# Fitting a nanobody to a plasmid stabilization protein

The nanobody covers the N-terminal strand and neighbouring helices of its target, a plasmid stabilization protein from the Patescibacteria group. This surface mixes aliphatic side chains with serines and basic residues.

Target sequence: MILRITKKASKKISKLETSISKQISIEILKLSQNPYSSQSKKLQSTENKYRIRIGSFRVIYKIDTQNKIISILRVADRKDIYRG

Starting nanobody: EVQLVESGGGLVQPGGSLRLSCAASGRISDFNFMAWYRQAPGKGRELVAGIVLRHAIIYADSVKGRFTISRDNAKNTLYLQMNSLRPEDTAVYYCVATDPDTDDFDFGNSDSFAYWGQGTLVTVSS

Predicted structure:
């Protein structure tokens, strides 16, 4: 699949500690190869949006099956996900 | 204002090795997305290897196990170590990087990379 990453998500990842940033980057790359990981959960409130947990962080992504695109929309700490 | 300059291409026999270098002006550690693309005569541009978000590495299936991408931030240089070269690897190889101010990025589309080097020719001849 084609991998897209928003500027907001990439900037968030770049500001994280190196070990966490590396882990998230590797899991994002794995999603581009197989977007339906067993650790993924479809979000009920959004069309074709998914969440995967990586430590205390959540990666929010969208799948465009028609164009075979996976878009990484947001990376958030568990604490921040309830604030918007 | 980002300049990418490739070097290290040349003529090599099958089974041989080459190391490509890409010297960047001033900002390589700030790029989240860098890659090597190649273009064989009469073909489109294809991804060879990339560094995603400074840490995750992707390879085209055709080069896995033979090529290694790496980055030296102190020297501001991206590398591609090419081992066990085959005639099918003959191409012009390009170093590419995203614009750090770009909101979105598509690894599957070569047009998504804002900065391209001049290219370095690799010829693998039996």

All structures and effects on binding here come from prediction, not from laboratory measurement. Numbering runs sequentially along each chain rather than following an antibody scheme.

At the start, binder F33 in CDR1 rests on target I5, CDR2 lies mainly against the helix carrying target S25 and L29, and CDR3 forms salt bridges with target R4 and K7. Each variant is built on the best design so far, called the parent. Substitutions are always in the binder.

## 1. L53→Y and D103→Y

L53 in CDR2 nestles against target I5, S25 and I28, while D103 in CDR3 grazes target I5, T6 and K7. After both become tyrosine, predicted affinity is lower, and the parent stays. No reliable pose emerges, so crowding by the larger rings is only a guess.

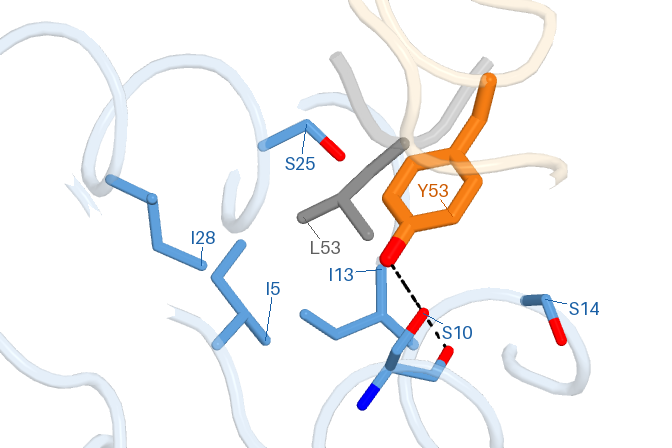
L53→Y near target I5, S25 and I28, with the old side chain gray, the new one orange and target residues blue. Throughout, dashed lines are the polar contacts of just the one model drawn; some don't hold up in repeat predictions, and the text doesn't count them.

## 2. A56→N and F105→Y

A56 in CDR2 sits against target S25, I26 and L29, and F105 in CDR3 brushes target L3. With these substitutions in place, modelled binding falls sharply, and both are dropped. The binder cannot be placed with confidence. Asparagine may be too large for alanine's niche, but either change could be responsible.

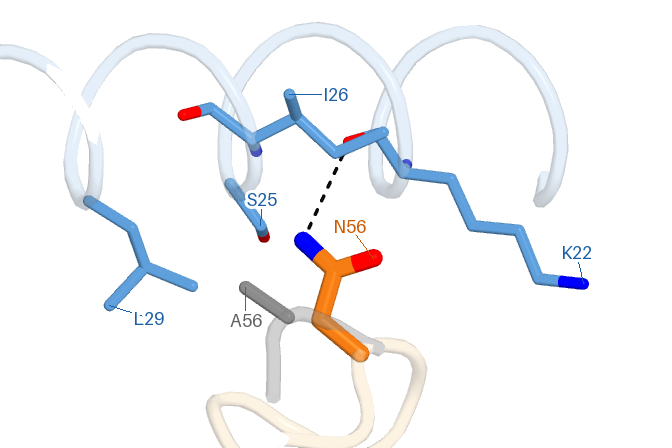
A56→N beside target K22, S25, I26 and L29.

## 3. D106→V

D106 in CDR3 leans on target I2. When valine is introduced, the predicted complex is tighter, and this variant becomes the parent. V106 lies against target R4 instead, suggesting that contact with the long arginine side chain is useful here.

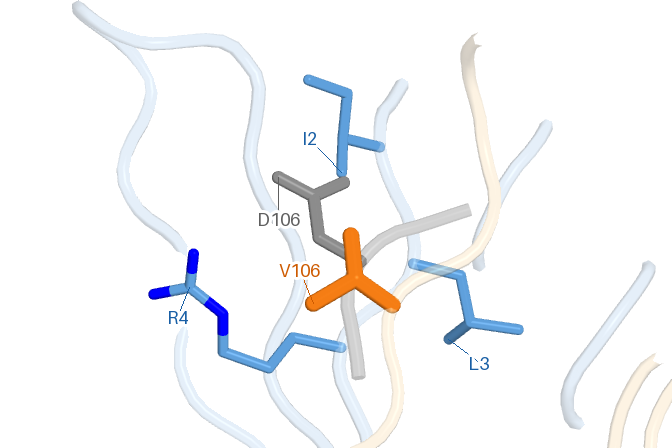
D106→V beside target I2, L3 and R4.

## 4. I58→N and F107→Y

I58 in CDR2 only skims target L29 and Q33, while F107 in CDR3 shares a backbone hydrogen bond with target L3. The variant is expected to bind more tightly than the parent and replaces it. N58 settles on target L29 and hydrogen-bonds to Q33, and Y107 keeps the backbone bond. The amide may suit this partly polar edge, though the two effects are not separated.

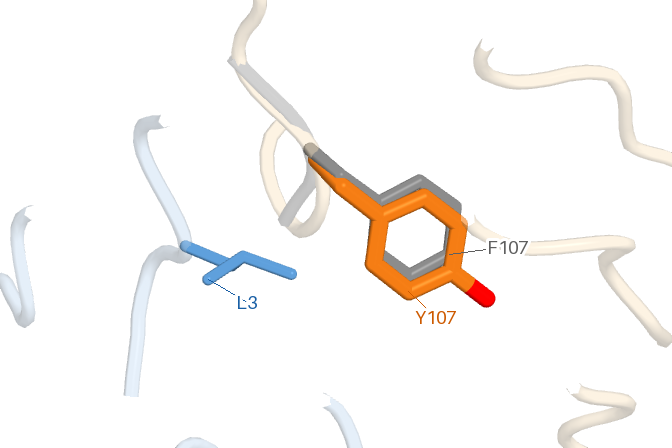
F107→Y beside target L3.

## 5. D101→F and D104→E

In CDR3, D101 hardly reaches target K7, and D104 forms a salt bridge with target R4. The substituted binder is predicted to bind about as avidly as the parent, which is retained. F101 remains peripheral, E104 touches target R4 without the bridge, and binder N58 loses its bond to target Q33. Those polar links may be dispensable, or their loss offset.

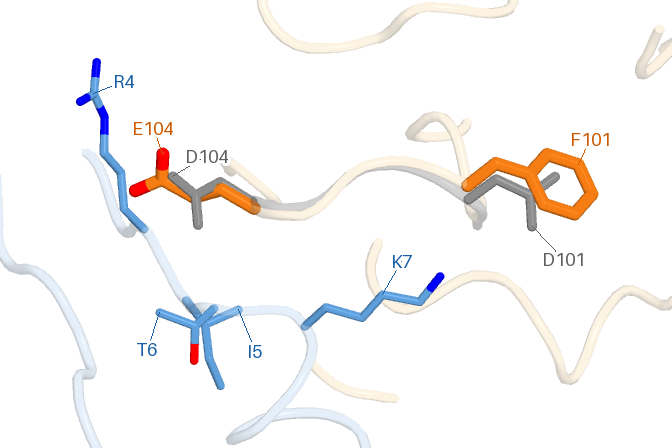
D104→E and D101→F along target R4, I5, T6 and K7.

## 6. T102→H and G108→S

These CDR3 residues lie at the fringe, T102 by target K7 and G108 by target I2. Computed affinity following the substitutions turns out lower, so neither is kept. H102 finds no lasting contact, S108 grazes target M1, I2 and L3, and binder F105 no longer rests on target I5 and K7. Larger side chains may disturb the loop's shape.

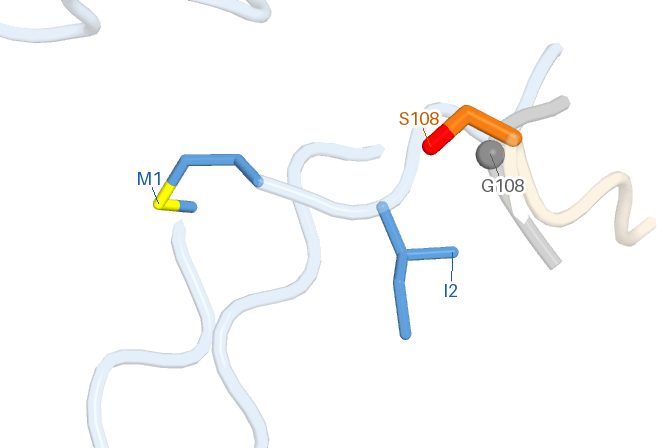
G108→S beside target M1 and I2.

## 7. L53→Q

L53 contacts target I5, S25 and I28, and its backbone hydrogen-bonds to S25. After the change to glutamine, predicted affinity is lower, and leucine stays.

Q53 keeps target S25, hydrogen-bonds to S10 and touches I13, but leaves I5 and I28. Binder D104 gains a bond to the target K7 backbone, while binder F33 and F105 lose packing. New hydrogen bonds apparently do not repay the loss of leucine's hydrophobic fit.

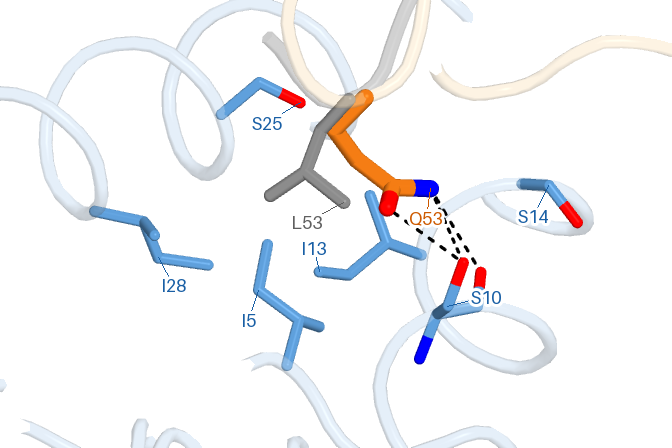
L53→Q among target I5, S10, I13, S25 and I28.

## 8. D101→E and F105→D

D101 lightly touches target K7. In this parent, F105 pairs its backbone with target I5 and lies against I5, K7 and S10. With both substitutions in place, modelled binding falls steeply, and the parent stands. E101 remains marginal, D105 holds no stable contact, and the pose changes. Losing the aromatic ring is the likelier cause, although it is not tested alone.

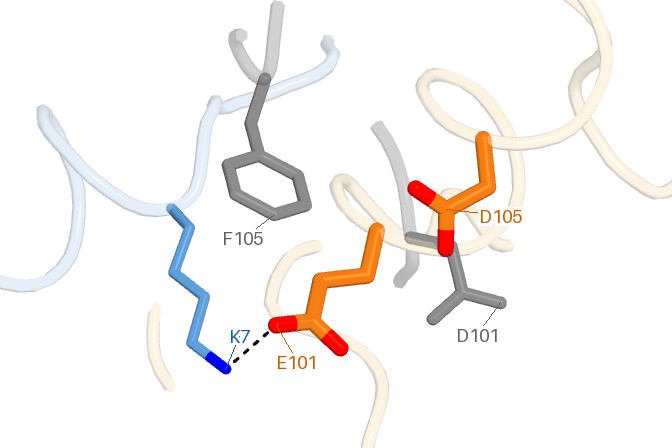
F105→D and D101→E near target K7, with the old binder laid onto the new pose.

## 9. L53→T and N58→F

L53 spans target I5, S25 and I28, while N58 touches target L29 and bonds to Q33. When threonine and phenylalanine are introduced, the predicted complex is far weaker, and the variant is discarded. There is no trustworthy pose to explain this. Threonine may be too short, or phenylalanine too bulky.

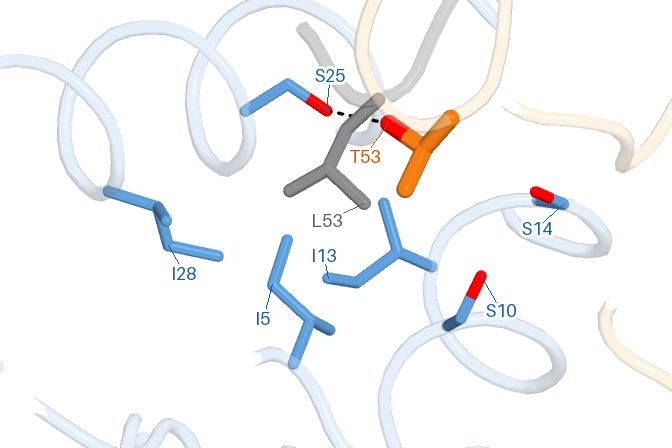
L53→T among target I5, S10, I13, S25 and I28.

## 10. V106→I and N109→W

In CDR3, V106 rests on target R4, and N109 brushes target I2. This variant is expected to bind more loosely than the parent and is set aside. I106 shifts to target L3, adding a backbone bond, while W109 finds no steady partner. Binder F33 loses target L3, and hydrogen bonds to target K7 and Q33 disappear, so the added bulk may unsettle the wider interface.

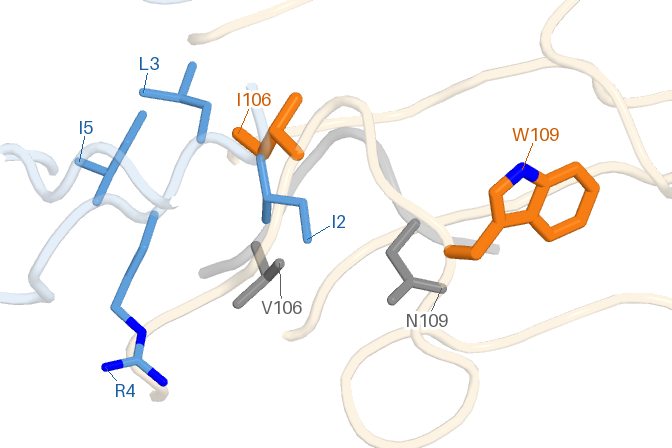
V106→I and N109→W along target I2, L3, R4 and I5.

## 11. D103→E and Y107→F

D103 and Y107 pair backbone to backbone with target K7 and L3, respectively. The substituted binder is predicted to bind less avidly than the parent, which stays. F107 keeps its bond and leans on target L3, but E103 touches target K7 without bonding. Binder F33 and F105 also lose some packing. Frayed strand pairing is a plausible cause, with neither substitution isolated.

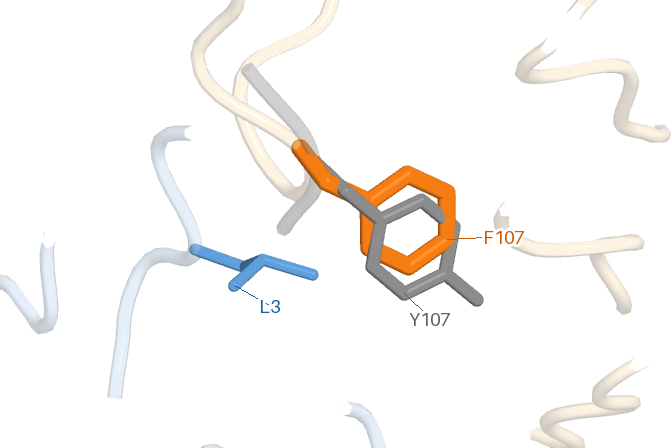
Y107→F beside target L3.

## 12. L53→F and I57→V

L53 fits against target I5, S25 and I28, while I57, also in CDR2, just reaches target L29. Computed affinity following these substitutions turns out much lower, and both are rejected. F53 gains target S10 and I13 but loses I28 and the bond to S25. V57 stays peripheral, and binder N58 lets go of target L29 and Q33. The ring may displace CDR2, though V57 could contribute.

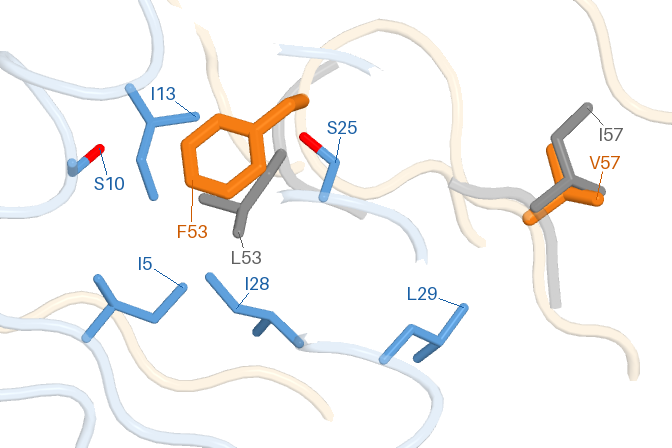
L53→F and I57→V near target I5, I13, S25, I28 and L29.

## 13. F33→Y and R54→G

F33 covers target L3 and I5, and R54 in CDR2 skims target S10 and S14. After these substitutions, predicted affinity is far lower, so the parent remains. Neither new residue holds a contact. Binder L53 slips from target I28 toward I13, while binder D101 gains a salt bridge to target K7. A hydroxyl may be unwelcome on the hydrophobic patch, or glycine may loosen CDR2.

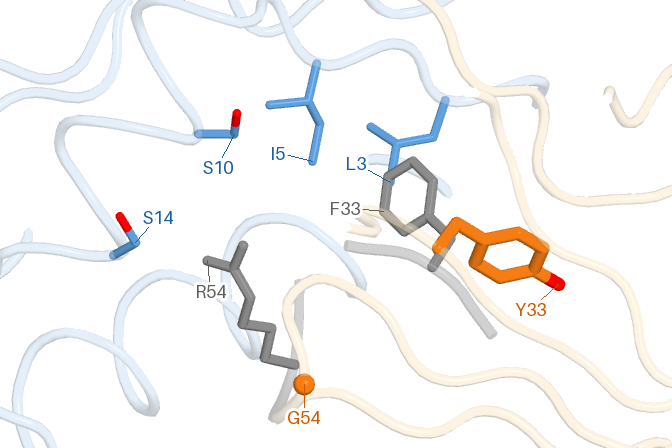
F33→Y and R54→G near target L3, I5, S10 and S14.

## 14. D104→F and V106→E

Both residues meet target R4, D104 through a salt bridge and V106 through packing. With the substitutions in place, modelled binding rises, and this variant becomes the parent.

F104 lies against target R4, while E106 takes over the salt bridge and also touches target I2. Binder H55 gains a bond to target S21 and binder N109 settles on target I2, although the bond to target Q33 is lost. The pair may work together, since arginine can engage both a ring and a carboxylate.

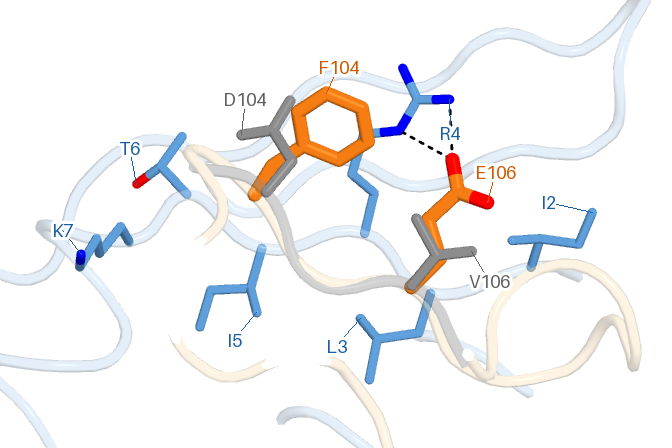
D104→F and V106→E along target I2 through K7.

## 15. D101→N

D101 makes only glancing contact with target K7. When asparagine is introduced, the predicted complex is essentially no different, and the parent is kept. N101 is just as marginal, suggesting that charge here matters little.

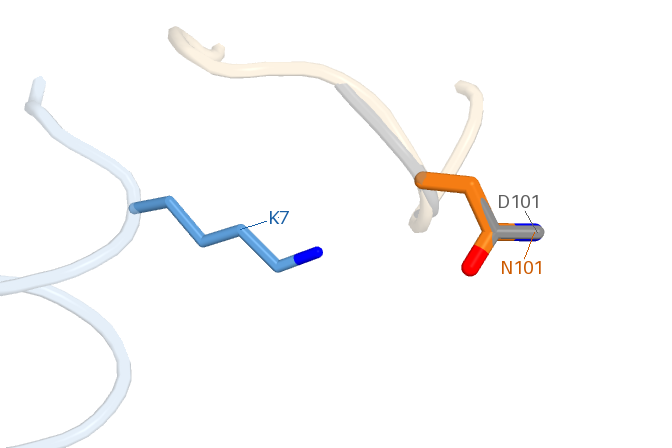
D101→N beside target K7.

## 16. H55→L and N109→Q

H55 in CDR2 lies against target S21 and K22, hydrogen-bonding to S21, and N109 touches target I2. The variant is expected to bind more loosely than the parent and is not adopted. L55 retains only target K22, while Q109 keeps target I2. Binder F31 gains contacts with target K7 and S10, but binder N32, F33 and L53 lose interactions. Leucine's inability to bond to the serine may account for part of the decline.

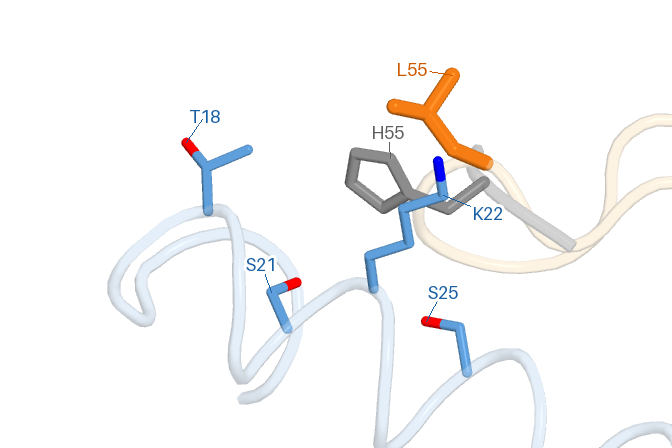
H55→L beside target T18, S21, K22 and S25.

## What this target wants

The best design is variant 14, which carries I58→N, D104→F, D106→E and F107→Y relative to the start. It is predicted to bind far better than the starting nanobody, with moderate confidence in the modelled interface.

Final sequence: EVQLVESGGGLVQPGGSLRLSCAASGRISDFNFMAWYRQAPGKGRELVAGIVLRHAINYADSVKGRFTISRDNAKNTLYLQMNSLRPEDTAVYYCVATDPDTDFFEYGNSDSFAYWGQGTLVTVSS

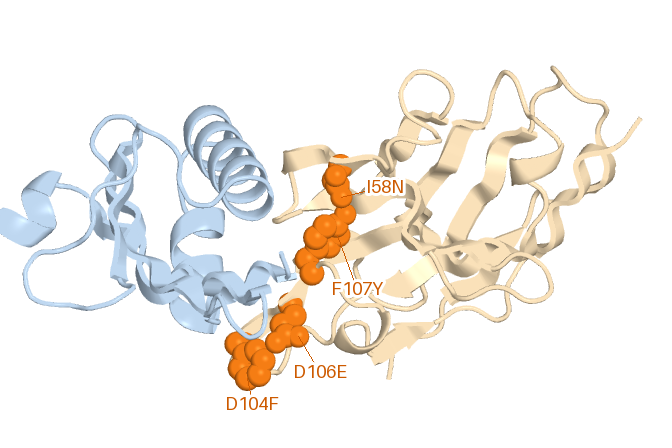
The whole final complex, with the target pale blue, the binder pale orange and side chains that differ from the start as orange spheres.

The predictions favor a CDR3 that runs alongside the target strand, with the backbones of binder D103, F105 and Y107 bonded to target K7, I5 and L3. They favor phenylalanine at 105, and an aromatic at 104 paired with glutamate at 106 around target R4. Position 101 appears tolerant.

Elsewhere, the favored binder places F33 on target L3 and I5, leucine at 53 between target I5 and I28, and a small alanine at 56 against the helix. Polar N32, H55 and N58 meet target S10, S21 and L29, respectively.

The predictions argue against polar or aromatic replacements at 53, charge at 105, a hydroxyl on F33 and extra bulk at 56, 102, 108 or 109. Of these cautions, only the one against glutamine at 53 rests on a single substitution; the others are inferred from pairs.